# Designing a minibinder against a phage morphogenesis protein

The target is an HK97-gp10 family putative phage morphogenesis protein from Clostridium, possibly one domain of it.

Target sequence: MSVEFDFSALTKKVSELENKMKNKITKEALNAGADEVLEVQKKLVPVDTGATQKALNKSKLKTKKGTKKIDIGLNSDVEKEIILRGYYNNYGARGKGGTYWINESFNQSKDAAVKSMAKVIKEELV

Starting binder: QEDENGGIFITLIINPDENPPTPETLKAAKPKSEEELERLIDEQILKQIPIQLPTDEEARRRGRELLAEYRAEQ

In silico complex, binder last:
């Protein structure tokens, strides 16, 4: 009777190491990109009260079916009155035009965010 | 879609399984120089970073839902 090696366990360990490295790199990349977005949002959000600017934040890393994501802005844990104010400032209300501060924050930060995320991914692979 | 109460925010997404810059992927390309390797890594990384922004219609829907939730809590 010959002894057989169980390659399933070895293959599984290699896959687990690659997944841990992938998840670490992805988390660091998302945080770097999110920081670029957040900094522009702080510059663009209407500052009349200051409370809205102080409420801007990054969410925790979220995972759904392998996709990793971070939300930047007035997240769901922010007081709803502040979220509504941010929403009305962006799209407008009561005859006032919107500032589109959230949309413009993306437009101004997207290139820097992509570059920062790519830099993190590239550095972790070397 | 899975957030409890919404908000107003930008979402950055990375799908690490779509064209990942793994050692196997980079080795299969057989880069000839360090500069070629860096360019290859840059190309593969950019494929993993989708850019998302809610449409105006989706944003208005979220605003109506948020207002309704605020009124229900008054």
């Amino acid at each position: 009777m010959s002894v057989e090696f169980d390659f399933s366990a070895l293959t599984k360990k290699v896959s687990e190491l690659e997944n841990k490295m992938k998840n670490k790199i992805t988390k660091e990349a998302l945080n770097a990109g999110a920081d670029e977005v957040l900094e522009v949002q702080k510059k663009l959000v209407p500052v009349d009260t200051g409370a809205t600017q102080k409420a801007l934040n990054k969410s925790k890393l979220k995972t759904k079916k392998g996709t990793k994501k971070i939300d930047i802005g007035l997240n769901s844990d922010v007081e709803k009155e502040i979220i509504l104010r941010g929403y009305y400032n962006n799209y407008g209300a009561r005859g006032k035009g919107g500032t589109y501060w959230i949309n413009e924050s993306f437009n101004q930060s997207k290139d820097a965010a992509v570059k920062s995320m790519a830099k993190v991914i590239k550095e972790e692979l070397v | 879609q899975e957030d409890e109460n919404g908000g107003i925010f930008i979402t950055l997404i990375i799908n690490p399984d779509e064209n990942p810059p793994t050692p196997e992927t980079l080795k299969a390309a057989k880069p000839k120089s360090e500069e070629e390797l860096e360019r290859l890594i840059d190309e593969q990384i950019l494929k993993q970073i989708p850019i998302q922004l809610p449409t105006d219609e989706e944003a208005r829907r979220r605003g109506r839902e948020l207002l309704a939730e605020y009124r229900a809590e008054q």

Every structure and reported effect that follows is computed rather than measured.

## Helix 1, the strand and the loop after helix 2

The first candidate carries Glu24Tyr, in the binder's helix 1. Between it and the starting design, our initial reference, neither is predicted to be the better binder. Neither glutamate nor tyrosine keeps a steady contact with the target, so the aromatic ring finds no partner. The pose shifts and binder Pro16 leaves target Lys22, apparently at little cost. The reference stays as it is.

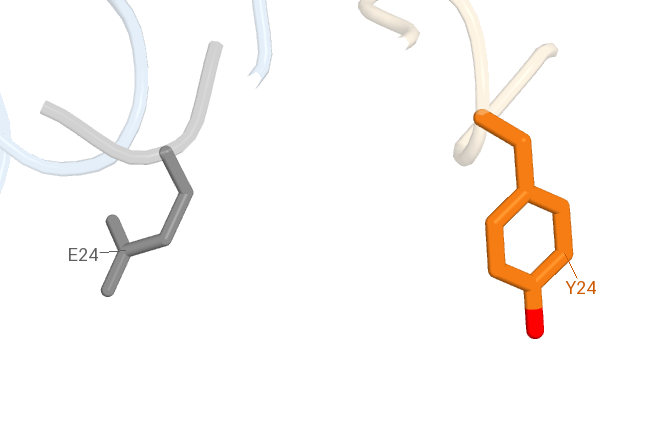
Glu24Tyr, with the old binder laid onto the new pose and no target residue near enough to draw; in all close-ups the old side chain is gray, the new one orange and target residues blue. In every panel, a dashed line is a polar contact in that particular model; a bond that most other predictions lack is treated as absent in the text.

A binder with Phe9Arg/Ala59Lys should bind the target less avidly than the reference. In the reference, Phe9 on the binder's strand lies against target Asp71 and Ile72, while Ala59 in helix 3 rests on target Tyr91. The candidate has no reliable pose, so its contacts cannot be read. Long, charged side chains may suit these packing sites poorly, even with an aspartate nearby, but either edit could be responsible. Both are dropped.

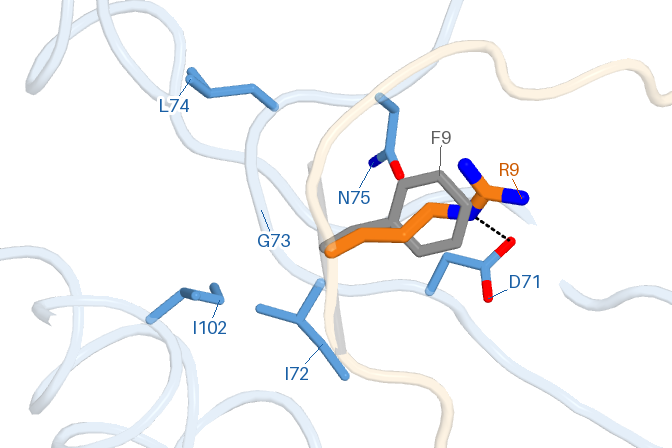
Phe9Arg, shown with target Asp71, Ile72, Gly73, Leu74, Asn75 and Ile102.

Ile51Met, in the loop after the binder's helix 2, is predicted to favor binding. Isoleucine touches target Phe106; methionine keeps that contact and also reaches target Lys110. A longer, unbranched, flexible side chain can plausibly lie along both the ring and the lysine's hydrocarbon stem. The pose shifts as well: the backbone of binder Gly7 hydrogen-bonds to target Tyr87, and binder Pro16 and Leu26 meet target Met21 and Val14, respectively. The benefit may therefore be spread across the interface. This candidate becomes the reference.

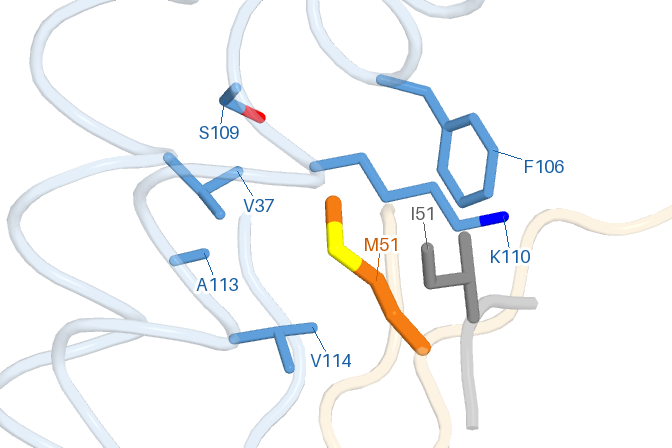
Ile51Met, shown with target Val37, Phe106, Ser109, Lys110, Ala113 and Val114.

Of the reference and a Met51His/Leu66Ile candidate, the better predicted binder is the reference. Its Met51 spans target Phe106 and Lys110, and its Leu66, in helix 3, nestles against target Lys80, Ile83 and Leu84. After the edits, no pose can be placed with confidence. Histidine is more polar and rigid than methionine, and isoleucine branches closer to the backbone than leucine. Either could spoil the fit, and neither is kept.

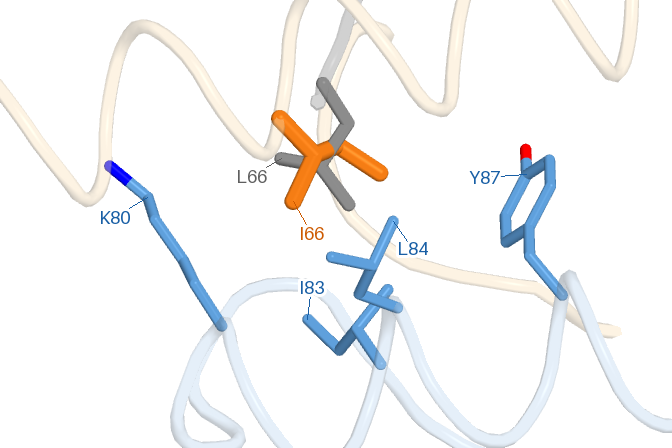
Leu66Ile, shown with target Lys80, Ile83, Leu84 and Tyr87.

With Ile49Val/Met51Ile, the binder is expected to hold the target less tightly than the reference does. Both positions lie in the loop after helix 2, where Ile49 covers target Val114, Met117 and Ala118, and Met51 covers target Phe106 and Lys110. Neither replacement maintains a contact. Binder Pro16 also loses target Met21, and binder Ile45 loses target Leu17. Shorter side chains may leave this loop unable to settle on the target's helix, though their separate effects are unknown. The reference stands.

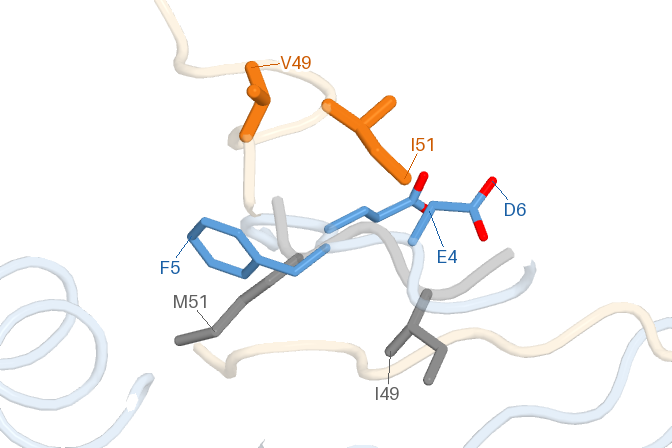
Ile49Val/Met51Ile, with the old binder laid onto the new pose, shown with target Glu4, Phe5 and Asp6.

## Helices 2 and 3

The pair Glu34Ala/Gly63Ala strongly favors binding in the prediction. In helix 2, Glu34 lies against target Leu10, whereas Ala34 only grazes target Phe7. In helix 3, Gly63 skims target Leu84 and Tyr87, whereas Ala63 sits against Tyr87. Binder Ile14 also gains target Met117.

Removing a charge beside nonpolar residues could help, as could adding a methyl group against an aromatic ring. Alanine also supports a helix much better than glycine does. These explanations cannot be separated here, and the two edits enter the reference together.

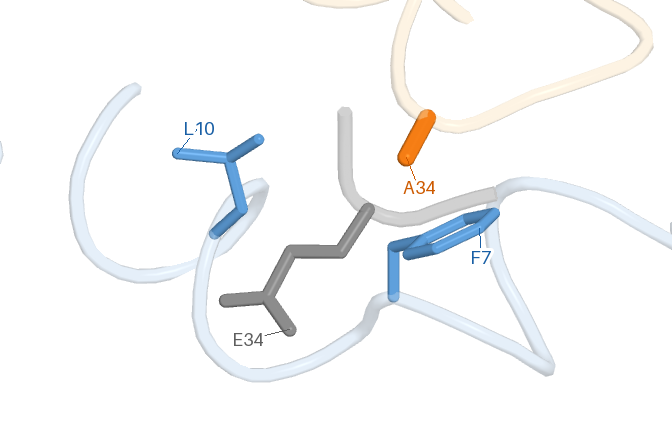
Glu34Ala, shown with target Phe7 and Leu10.

Comparing a Leu67Phe candidate with the reference, the prediction makes the reference the better binder. Leucine and phenylalanine at this helix 3 position both contact target Leu84, so the contacts do not explain the loss. The bulkier ring gains no new partner and may simply fit less comfortably. Leu67 stays.

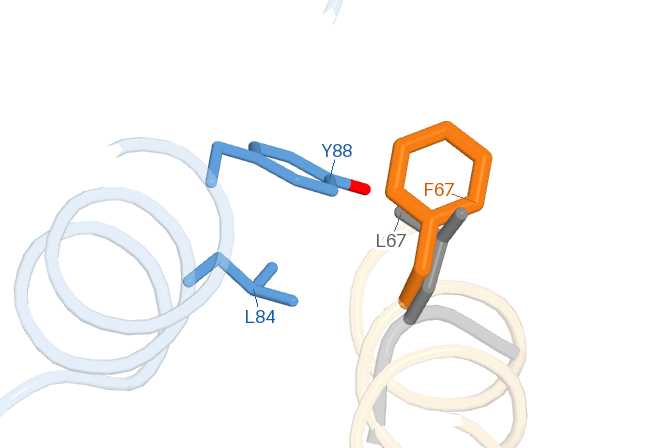
Leu67Phe, shown with target Leu84 and Tyr88.

## The strand and the surrounding loops

The Ile8Leu/Ile10Val binder should bind far less avidly than the reference. Ile8, just before the strand, fits among target Leu74, Tyr87, Asn90, Trp101 and Ile102. Leucine retains Tyr87 and Ile102 and adds target Gly86, but gives up the other packing. On the strand, Ile10 touches target Val37, Ile102 and Phe106, and the shorter valine loses Ile102. Elsewhere, binder Ala34 gains target Phe5 and binder Asn5 loses target Ser76.

The backbone hydrogen bonds to target Leu74 and Ile72 survive. This suggests that strand pairing alone is insufficient and that the side chains must also fill the space beside it. Both isoleucines are retained.

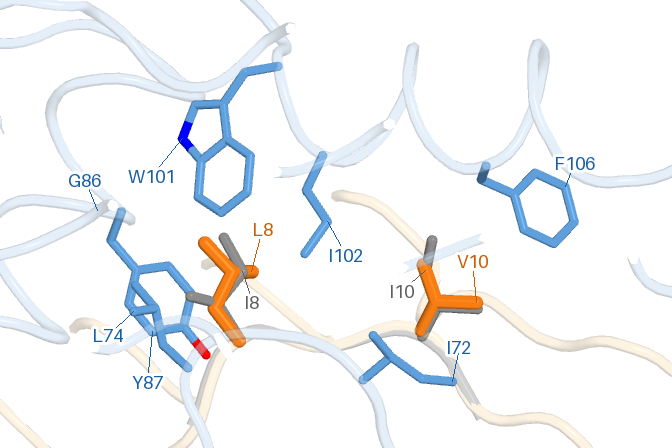
Ile8Leu/Ile10Val, shown with target Ile72, Leu74, Gly86, Tyr87, Trp101, Ile102 and Phe106.

Together, the loop edits Gly6Leu/Met51Ile are predicted to disfavor binding strongly. Gly6 brushes target Ile83 and Tyr87, and leucine merely brushes target Ser76 and Ile83. Ile51 holds target Phe106 but loses Lys110. Binder Ile10 gains target Ser105, while binder Asn5 leaves target Ser76. The result agrees with the earlier advantage of methionine over isoleucine, although losing glycine's backbone freedom may contribute too. The reference is unchanged.

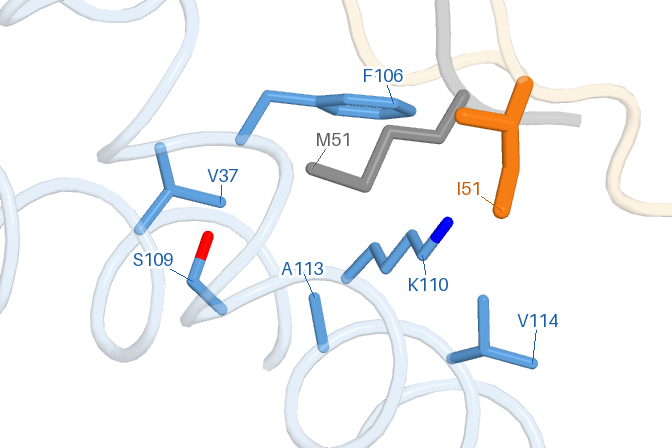
Met51Ile, shown with target Val37, Phe106, Ser109, Lys110, Ala113 and Val114.

Between Glu2Arg/Ile49Leu and the reference, the modelled advantage goes to the reference. Glu2, in the binder's opening loop, forms a salt bridge with target Lys64. Arginine reverses the charge and has no lasting contact. Leu49 likewise fails to keep the hold of Ile49 on target Val114, Met117 and Ala118, and binder Ile14 loses Met117. Charge pairing, side-chain shape or both may matter, and neither edit goes forward.

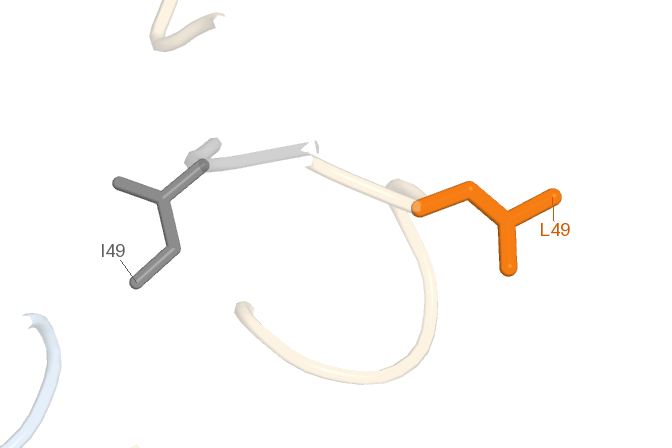
Ile49Leu, with the old binder laid onto the new pose and no target residue close enough to appear.

A binder bearing Leu12Trp/Tyr70Glu is expected to bind much more weakly than the reference. On the strand, Leu12 tucks among target Gly33, Ala34, Val37, Ile72 and Met117, and its backbone pairs with target Ile70. In helix 3, Tyr70 lies across target Lys80, Glu81 and Leu84. The candidate yields no trustworthy pose. Tryptophan may overfill the pocket, while glutamate removes a broad ring and may bring a like charge near Glu81. Both edits are discarded.

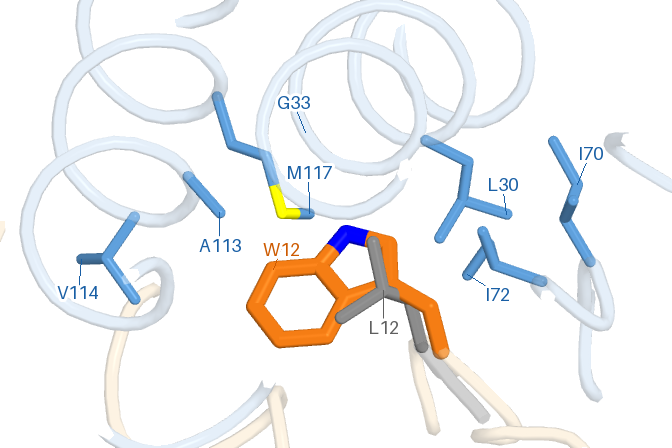
Leu12Trp, shown with target Leu30, Gly33, Ile70, Ile72, Ala113, Val114 and Met117.

## Helix 3 and the region around helix 2

Leu66Ala, in helix 3, strongly disfavors predicted binding. Leucine contacts target Lys80, Ile83 and Leu84, but alanine reaches only Leu84. Further along the helix, binder Tyr70 loses target Glu81 and binder Glu73 stops packing against target Lys80. Binder Asn5 also loses target Ser76. A new salt bridge from binder Glu69 to Lys80 does not make up the difference. Because this edit stands alone, it is good evidence that leucine's bulk helps seat the helix. Leu66 remains.

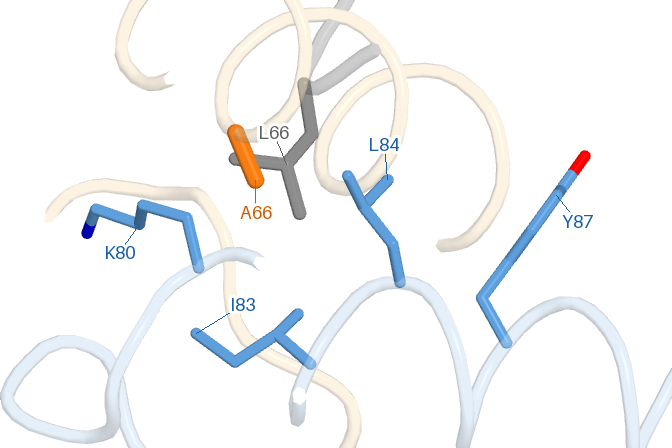
Leu66Ala, shown with target Lys80, Ile83, Leu84 and Tyr87.

Of Ile14Ser/Ile49Tyr and the reference, neither is clearly the better predicted binder. On the strand, Ile14 covers target Thr26, Leu30 and Met117. Serine gives these up, keeps the backbone pairing with target Lys68 and adds a hydrogen bond to that residue's backbone. Tyr49 leaves target Val114 and Ala118, keeps Met117, and extends to Thr26, Ala29, Leu30 and Ile121.

The tyrosine thus covers the surface that Ile14 vacates, which suggests compensation between the edits. Other contacts are traded too: binder Leu12, for example, loses target Val37 and Met117, while binder Pro21 gains target Ile121. The reference is kept.

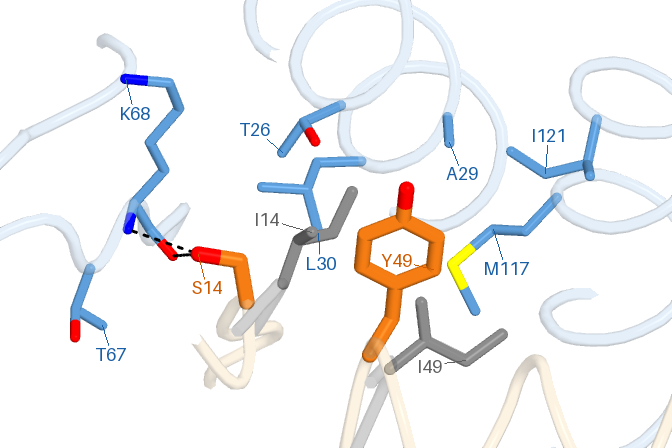
Ile14Ser/Ile49Tyr, shown with target Thr26, Ala29, Leu30, Thr67, Lys68, Met117 and Ile121.

With Gln44Lys/Thr55Ser, the binder should bind more avidly than the reference. Position 44, in helix 2, has no stable target contact before or after, and loop position 55 only grazes target Tyr91 in either form. The visible gain lies elsewhere, where binder Ala34 settles against target Phe5. The edited residues' contacts do not account for the improvement, which may be indirect. Both edits join the reference.

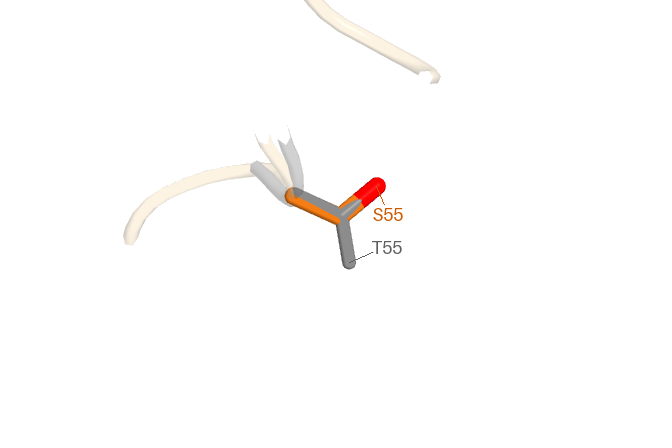
Thr55Ser, with no target residue near enough to draw.

## The strand's pocket and the periphery

Glu4Lys/Leu12Ile is predicted to work strongly against binding. Glu4, in the opening loop, lightly touches target Lys62, Asp71 and Ser76, whereas lysine keeps no steady contact. Ile12 preserves the backbone pairing and most of leucine's neighbors but trades target Val37 for Leu30. Binder Met51 gains target Ala113, and binder Ile13 loses target Lys69. Altered branching in the pocket could be costly, as could the charge reversal. Neither edit is adopted.

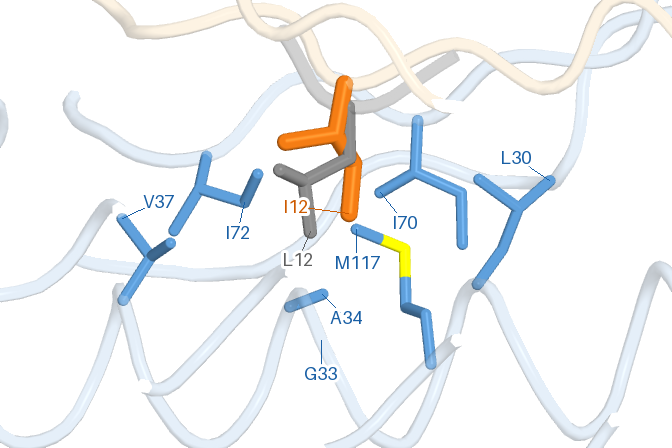
Leu12Ile in the Glu4Lys/Leu12Ile candidate, shown with target Leu30, Gly33, Ala34, Val37, Ile70, Ile72 and Met117.

Of Leu12Ile/Glu73Gln and the reference, the better predicted binder is the reference, by a wide margin. Ile12 again loses target Val37, this time adding packing against target Leu30 and Ile70. In helix 3, neutral Gln73 loses the salt bridge that Glu73 makes with target Lys80 and scarcely touches it. Binder Met51 gains target Ala113 and Val114, while binder Ile14 loses target Met117. Two large losses sharing Leu12Ile cast suspicion on that edit, though it is never tested alone. The reference stands.

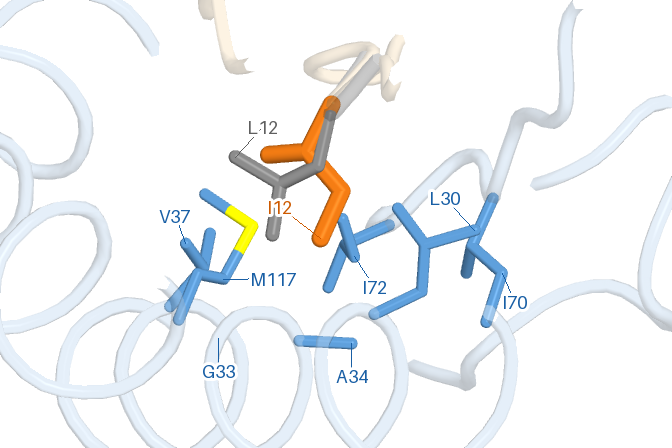
Leu12Ile in the Leu12Ile/Glu73Gln candidate, shown with target Leu30, Gly33, Ala34, Val37, Ile70, Ile72 and Met117.

The Lys30Glu/Ser33Glu binder should bind far less avidly than the reference. Both edits lie in the loop before helix 2. Position 30 has no steady target contact either way, and Glu33 loses serine's faint touch on target Phe5. More is lost at a distance: binder Ile13 leaves target Lys69, Asn15 loses its hydrogen bond to target Thr67, and Pro16 leaves target Met21. Local contacts explain little, but added negative charge beside the binder's already acidic helix 2 may disturb its shape. These edits are dropped.

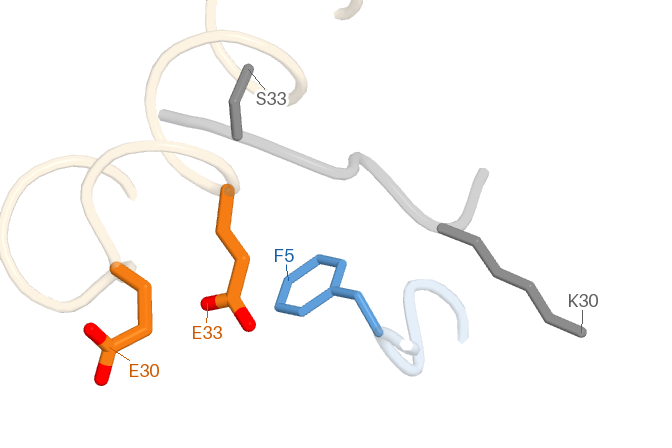
Lys30Glu/Ser33Glu, with the old binder laid onto the new pose, shown with target Phe5.

## The whole interface

The best design carries Glu34Ala/Gln44Lys/Ile51Met/Thr55Ser/Gly63Ala. It is predicted to bind far better than the starting design, and its interface is modelled with confidence.

Final binder: QEDENGGIFITLIINPDENPPTPETLKAAKPKSAEELERLIDEKILKQIPMQLPSDEEARRRARELLAEYRAEQ

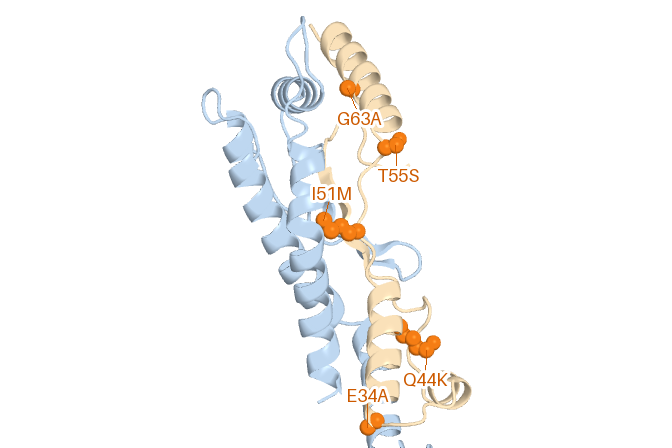
The final complex, with the target pale blue, the binder pale orange and side chains that differ from the start as orange spheres.

The predictions favor a binder whose strand and preceding loop pair with the backbone of target Lys68, Ile70, Ile72 and Leu74, with closely fitting nonpolar side chains at binder Ile8, Ile10 and Leu12. Candidates that change their size or branching fare much worse, although always with two edits at once. The patch at target Thr26 and Leu30 appears to want cover, from binder Ile14 or, when serine replaces it, Tyr49.

After helix 2, the favored residues are Ile49 against target Val114, Met117 and Ala118, and a long, flexible Met51 across target Phe106 and Lys110. Helix 3 does best with alanine at 63 against target Tyr87, a full-sized leucine at 66 against target Ile83 and Leu84, and leucine rather than phenylalanine at 67. Binder Tyr70 extends that surface, and Ala34 offers a small nonpolar face to target Phe5.

At the edges, the favored design pairs binder Glu2, Asp42 and Glu73 with target Lys64, Lys122 and Lys80, respectively. The predictions argue against shrinking Leu66 and, less directly, against putting charges into packing sites, removing the charge of Glu2 or Glu73, or making the loop before helix 2 more acidic.